Side chains at the interface of a minibinder and an AsnC family regulator

The target, a bacterial transcriptional regulator of the AsnC family, has the sequence: MKERPLVLDEVDRRIIEELQRNGRESYKNIARKLGVSDGTVRLRTERMIKNDYLRITASVNPLYFENSLIAMVGINLEERANPAIMEKISKVNGVQSVINVSGRFDLLVEVFVQSRNAFRQFLVDDLSNVGCIKSTETFMFLDAIDKWAEHKE

The starting minibinder, 64 residues long, has the sequence: HMTEREKLQMQLADNIEYRQLAIERKNNGEDDASSPGMPPGYTFDERIADAEKDIAKYKYLLAQ

Predicted starting complex, target first:
């Protein structure tokens, strides 16, 4: 856990805006545009990243990767959702995110894998090894606009 | 609406904090070679030196 809650100000928001336009933008260019020092931009950017307000990574279009599958899996658990179960699921191969939700499912899990066989292994073997899974329902992505994902082996 | 003096004071405070954090991270043995999503390598010693230069600059400007 971080030392204290981070409260963003106008300078922080302008830094985010510059990085949203170009995630590879240099801190010197951002500083120049904002009229602040390099140190101010570095401090605020590093602080936002450390506190999970900001992440700068490359993303891929999962629908363009040949043989890959991307889906949302709704999961109902035998017991109440807790951080330990969510973390265990998050470490399963292909898992992009684990989200505790309201509604008819306990969790929504986004999965991006490189083959139909890998997806079958996720549903049949990997989730079974986590335990406490009551039921699942799969929503396979057929098409999408602006869907980006993280490509991991 | 931030005044020019308030902006200088903000930047002074930020660089003092940045310097202190760089010192702490160096003393903790953290890897300074690169940060995800940021430009390549910038050592803690370089960060400290640059922050010290900026601190001196802002102190000078605020004393005018």
């Amino acid at each position: 856990m971080k030392e204290r809650p981070l409260v963003l100000d106008e300078v922080d928001r302008r830094i985010i805006e510059e990085l949203q336009r170009n995630g590879r933008e240099s801190y010197k260019n951002i500083a120049r545009k904002l009229g602040v020092s390099d140190g101010t931009v570095r401090l605020r950017t590093e602080r936002m990243i450390k506190n999970d307000y900001l992440r700068i990574t490359a993303s891929v279009n999962p629908l363009y990767f040949e043989n890959s599958l991307i889906a949302m899996v709704g999961i109902n658990l035998e017991e109440r959702a807790n951080p330990a179960i969510m973390e265990k699921i998050s470490k399963v191969n292909g898992v992009q995110s684990v989200i505790n939700v309201s509604g008819r499912f306990d969790l929504l899990v986004e999965v991006f894998v490189q083959s139909r066989n890998a997806f079958r292994q996720f549903l049949v073997d990997d989730l079974s090894n986590v335990g406490c899974i009551k039921s699942t329902e799969t929503f396979m992505f057929l098409d999408a606009i602006d869907k980006w994902a993280e490509h991991k082996e | 609406h931030m005044t020019e003096r308030e902006k200088l004071q903000m930047q002074l405070a930020d660089n003092i904090e940045y310097r202190q954090l760089a010192i702490e991270r160096k003393n903790n043995g953290e890897d300074d070679a690169s940060s995800p999503g940021m430009p390549p390598g910038y050592t803690f010693d370089e960060r400290i030196a640059d922050a010290e230069k900026d601190i001196a600059k802002y102190k000078y400007l605020l004393a005018q």

The site centers on a target helix carrying Gly39, Thr40, Arg42, Leu43, Arg44, Glu46 and Arg47, with Val11, Tyr27 and the loop from Gly35 to Ser37 nearby. The binder meets it with two helices and the loop between them. Every structure, and every gain, loss or tie, is a computational estimate and not a measurement. Each variant is built on and compared with the template, meaning the best design up to that point.

Assuming the binder acquires D14Q, the complex is predicted to be less stable. Asp14, on the binder's first helix, hydrogen bonds to target Thr40, packs against Thr40 and Leu43, and forms a salt bridge with Arg44. Glutamine is longer and uncharged, and the variant cannot be placed reliably on the target. A short acid probably suits this spot between a hydroxyl and a positive charge.

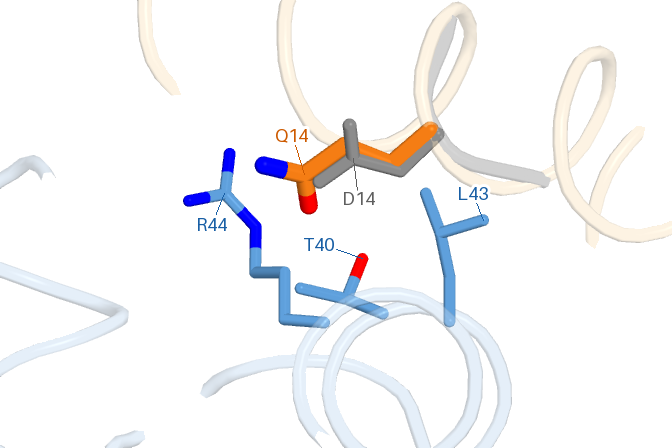
D14Q, overlaid on the template's pose, near target Thr40, Leu43 and Arg44, with the old side chain gray, the new one orange and target residues blue. Only one of the repeated predictions is pictured each time, with dashes for its possible hydrogen bonds; the discussion ignores those that don't recur across predictions.

The variant with Y18T and Y58N looks, in prediction, like a far worse binder than the template. Binder Tyr18 lies against target Gly39, Arg42 and Leu43, while Tyr58, on the second helix, rests on Ser37. Both rings give way to small polar groups, and no dependable pose emerges. Lost packing is a likely cause, though we cannot divide it between the mutations.

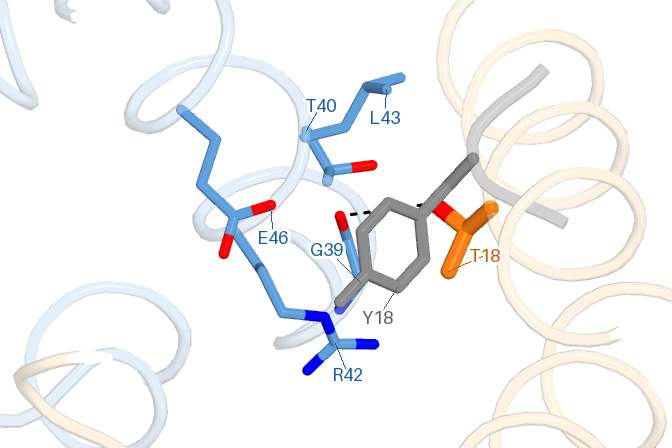
Y18T with target Gly39, Thr40, Arg42, Leu43 and Glu46.

The binder bearing D14T and M38P is predicted to underperform the template by a wide margin. Threonine, like glutamine, cannot keep the salt bridge to target Arg44. Proline replaces a loop methionine that packs on target Tyr27, and it restricts the backbone. The pose is again uncertain, and either mutation could contribute.

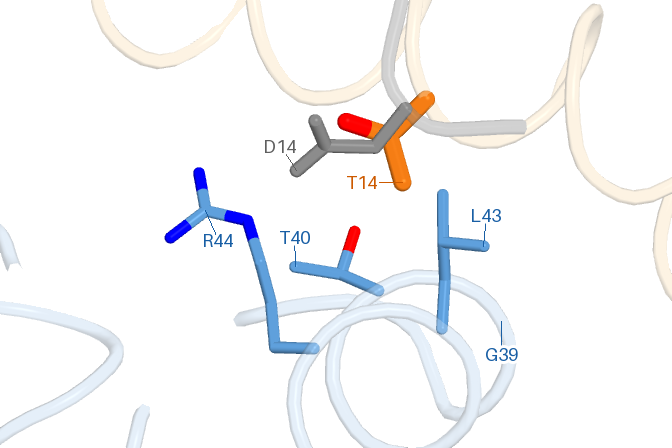
D14T with target Gly39, Thr40, Leu43 and Arg44.

Scoring P39E suggests better binding to the target. Pro39, in the binder's loop, has no lasting contact, whereas glutamate packs against target Tyr27 and Arg42 and forms a salt bridge with the arginine. An idle position now supplies a complementary charge, which plausibly explains the gain. This variant becomes the template.

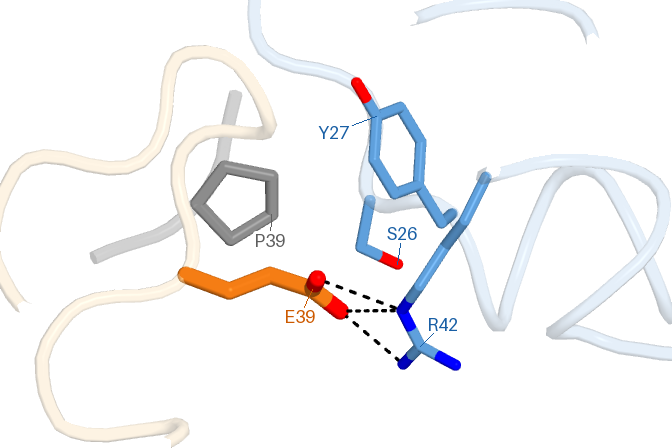
P39E with target Ser26, Tyr27 and Arg42.

Looking at E17M with Y18Q, the predicted verdict on binding is strongly unfavorable. In the template, binder Glu17 packs on target Leu43, and Tyr18 covers Arg42 and Leu43. The variant has no trustworthy pose. Methionine could in principle pack on leucine, so suspicion falls on the missing ring, but this pair does not prove it.

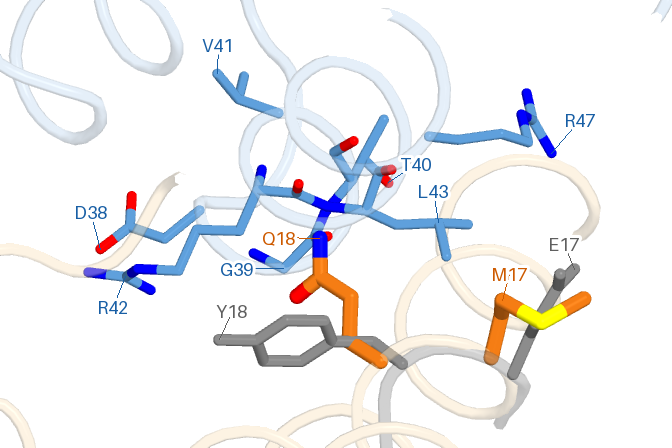
Y18Q and E17M, overlaid on the template's pose, with target residues Asp38 through Leu43 and Arg47.

Assuming the binder acquires Y18K and P36F, the complex is expected to be much less stable. Lysine would put a positive charge where the tyrosine meets target Arg42, and phenylalanine adds bulk at a loop position that only grazes target Tyr27. No convincing pose is found. Every replacement of binder Tyr18 so far has fared very poorly, though always alongside another mutation.

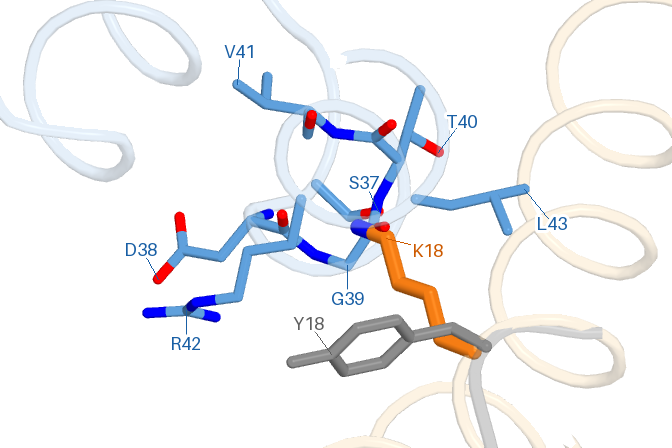
Y18K, overlaid on the template's pose, with target residues Ser37 through Leu43.

The variant with S35V and M38R looks like a better binder than the template in the calculations. In the binder's loop, Ser35 only brushes target Glu46, while valine packs against it. Met38, now in light contact with target Gly23, Arg24 and Ile56, becomes an arginine that packs on Arg24. Firmer loop contact may account for the gain, with neither mutation singled out. Both enter the template.

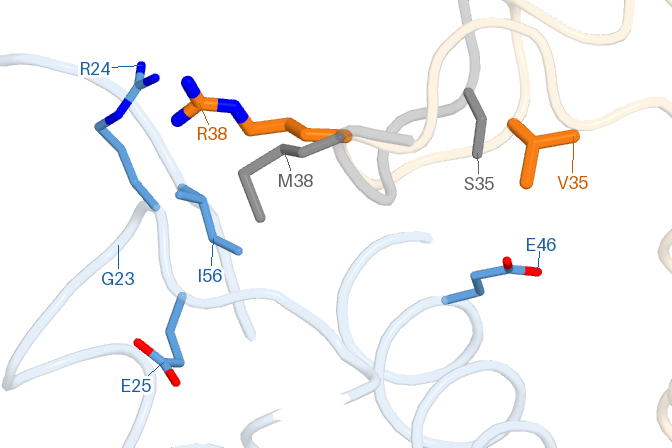
M38R and S35V with target Gly23, Arg24, Glu25, Glu46 and Ile56.

The binder bearing R47Q is predicted to underperform the template. Binder Arg47, on the second helix, forms a salt bridge with target Glu46 but also sits near the like charge of Arg42. Glutamine holds no steady contact, and binder Glu39 stops packing on Arg42. In this template, relief from repulsion apparently does not repay those losses.

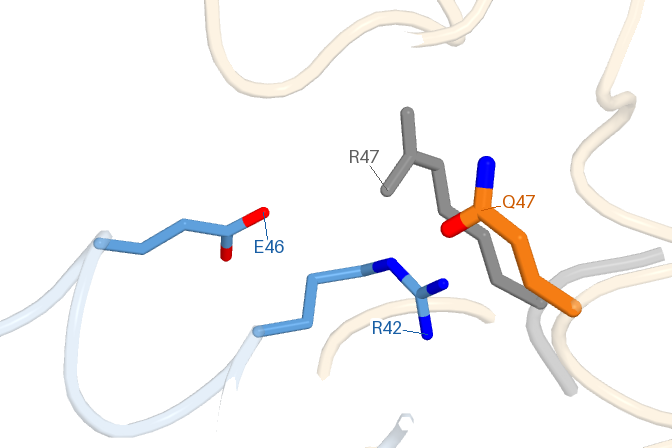
R47Q with target Arg42 and Glu46.

Scoring M10E with L21V suggests much poorer binding to the target. Binder Met10 packs on target Val11. Glutamate gives up that hydrophobic contact and, although it gains a salt bridge with Arg44, comes close to the negative Asp9. Valine at binder position 21 loses the leucine's faint contact with Leu43. Whichever mutation matters more, a new salt bridge does not guarantee improvement.

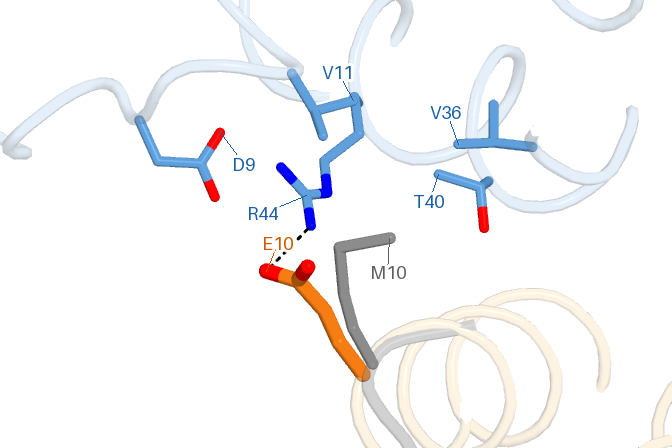
M10E with target Asp9, Val11, Val36, Thr40 and Arg44.

Looking at Q11R, the computed verdict on binding is strongly unfavorable. Binder Gln11 packs on target Val36 and hydrogen bonds to the backbone of Ser37. Arginine loses both interactions and bonds to the backbone of Gly35 instead. Since this is a single mutation, it is good evidence that glutamine's length and amide fit this target loop better.

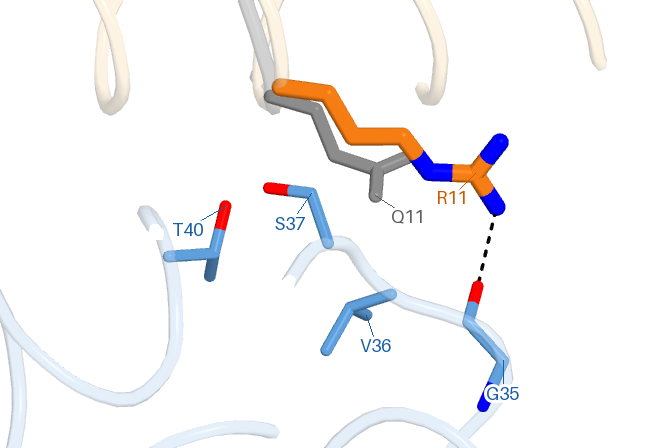
Q11R with target Gly35, Val36, Ser37 and Thr40.

Assuming the binder acquires E17K and V35W, the complex is predicted to be less stable. Lysine still packs on target Leu43 but brings its charge near the target's Arg47. Tryptophan packs on Glu46 as valine does, while the binder's own Arg47 loses its salt bridge to that glutamate. Either electrostatic change could contribute, and the larger ring finds no new partner.

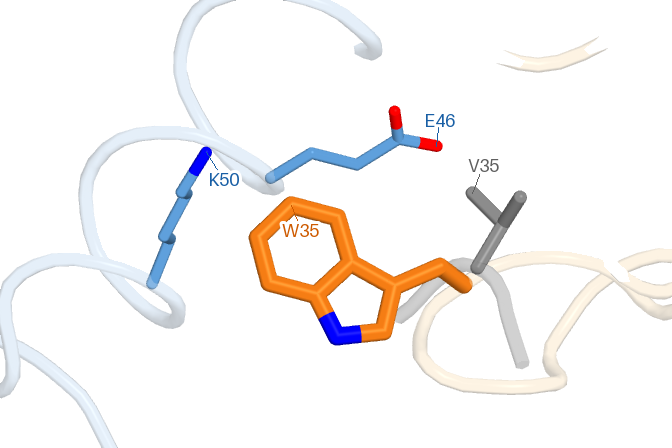
V35W with target Glu46 and Lys50.

The variant with E17R and P36Y looks like neither a better nor a worse binder than the template, as modelled. Arginine keeps the packing on target Leu43, and tyrosine keeps the packing on Glu46 and Ile49 that proline makes in this template. Binder Arg38 gains a hydrogen bond to target Tyr27, to no net benefit. A positive charge at binder position 17 can thus be tolerated, at least in this pairing. The template stays.

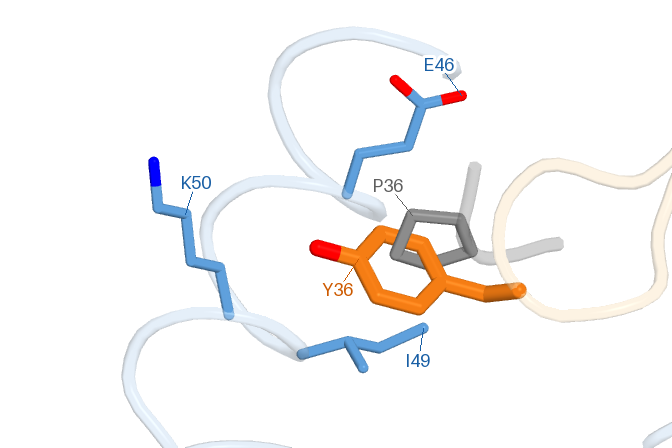
P36Y with target Glu46, Ile49 and Lys50.

The binder bearing R25P and Y58F is predicted to outperform the template. Binder Arg25 pairs with target Glu46 but lies near the positive Lys50, and proline has no steady contact with either. Phenylalanine still packs on target Ser37, so the tyrosine hydroxyl seems dispensable.

The interface also shifts elsewhere. Binder Asn15 now packs on target Gly39, the backbone of binder Gly37 hydrogen bonds to target Tyr27, and binder Arg38 packs on Glu46. Meanwhile binder Val35 and Tyr42 lose their packing on Glu46 and Arg42, respectively, and binder Arg47 loses its salt bridge. The gain may come from this reseating, but neither mutation is tested alone. Both are carried forward.

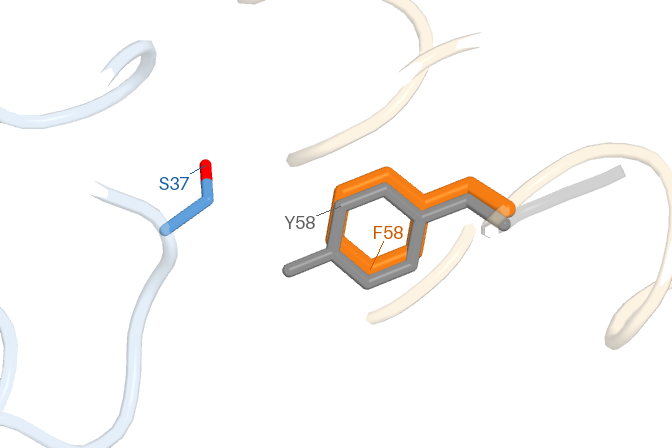
Y58F with target Ser37.

Scoring H1S with S34D suggests essentially unchanged binding to the target. Neither the binder's first residue nor loop position 34 makes a steady contact before or after, so a tie is unsurprising. The template is kept.

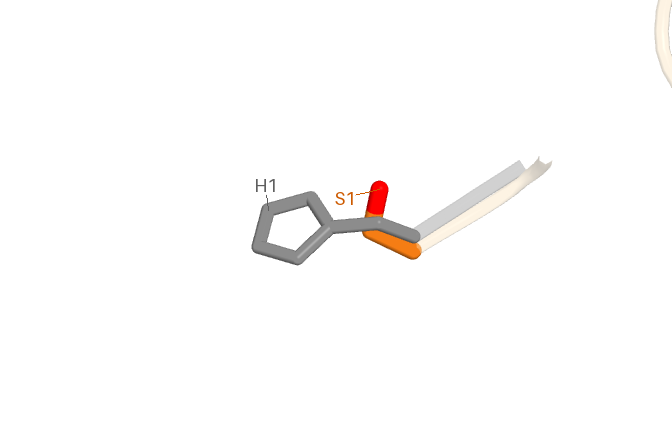
H1S, with no target residue near enough to be drawn.

Looking at A22G with R47Q, the predicted verdict on binding is strongly unfavorable. Binder position 22 stays out of contact, but glycine tends to destabilize a helix. Gln47 packs on target Arg42 without the former repulsion, and binder Glu39 gains a hydrogen bond to Ser26. However, binder Glu17 loses a salt bridge to target Arg47, and binder Tyr18 and Gly37 lose hydrogen bonds to Glu46 and Tyr27, respectively. These scattered losses suggest a disturbed fit, to which either mutation may contribute.

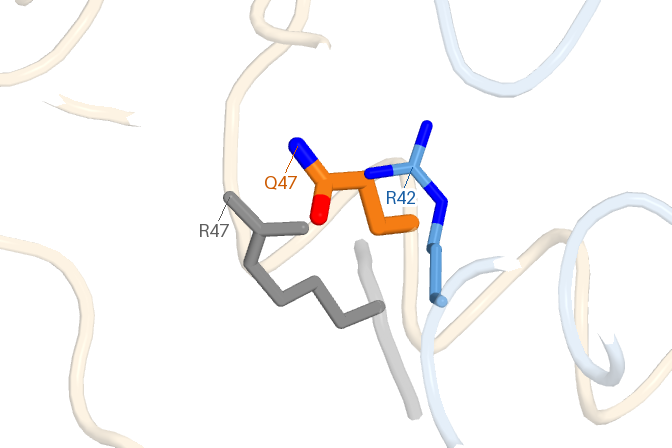
R47Q with target Arg42.

Assuming the binder acquires E17Q and L21M, the complex is expected to be about as stable as before. Glutamine keeps the packing on target Leu43 but gives up the salt bridge with target Arg47. Methionine retains leucine's contact with Glu46 and also reaches Leu43. The effects may cancel, or both may be small, and the template stands.

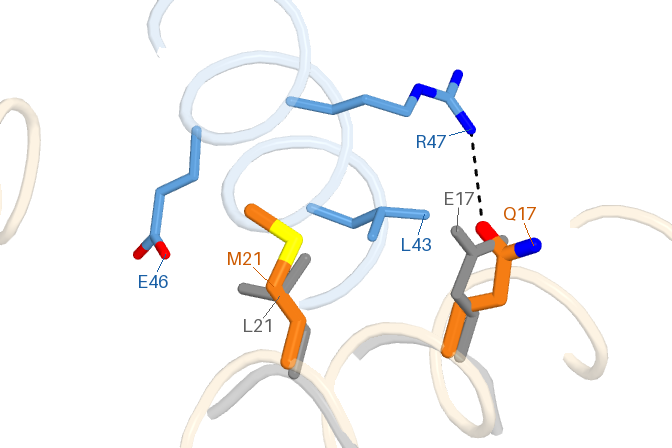
E17Q and L21M with target Leu43, Glu46 and Arg47.

The best design overall carries R25P, S35V, M38R, P39E and Y58F. It is predicted to bind far better than the starting design, with a confidently modelled interface, and its sequence is: HMTEREKLQMQLADNIEYRQLAIEPKNNGEDDASVPGREPGYTFDERIADAEKDIAKFKYLLAQ

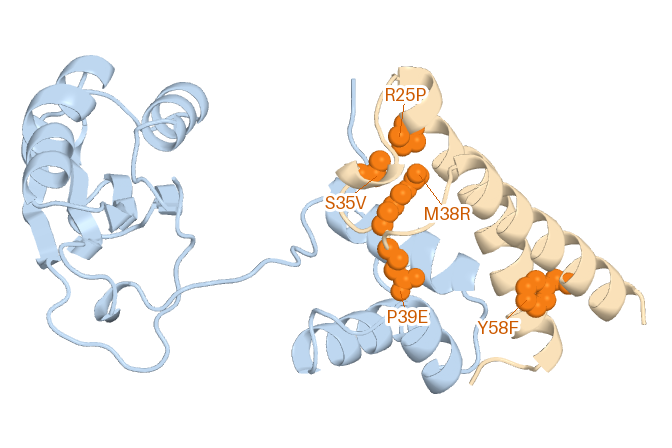
The final complex, with the target pale blue, the binder pale orange and side chains that differ from the start as orange spheres.

What, then, does this target want? On the binder's first helix, the predictions most clearly favor glutamine at 11, against target Val36 and the Ser37 backbone, and aspartate at 14, beside Thr40 and Arg44. With evidence only from paired mutations, they also favor a hydrophobic residue at 10 on Val11 and tyrosine at 18 across Arg42, Leu43 and Glu46. Binder position 17 is more tolerant, accepting several long side chains that pack on Leu43.

In the binder's loop, the predictions favor glutamate at 39, near target Tyr27 and Arg42, and arginine at 38, introduced with Val35 and finally bridging to Glu46. On the second helix, they favor an aromatic ring at 58 over target Ser37 and arginine over glutamine at 47, although its final contacts do not explain why. They argue against removing the charge at 14, putting arginine at 11, giving up the ring at 18 and, more tentatively, placing glycine in the first helix or trading hydrophobic packing for a salt bridge beside a like charge.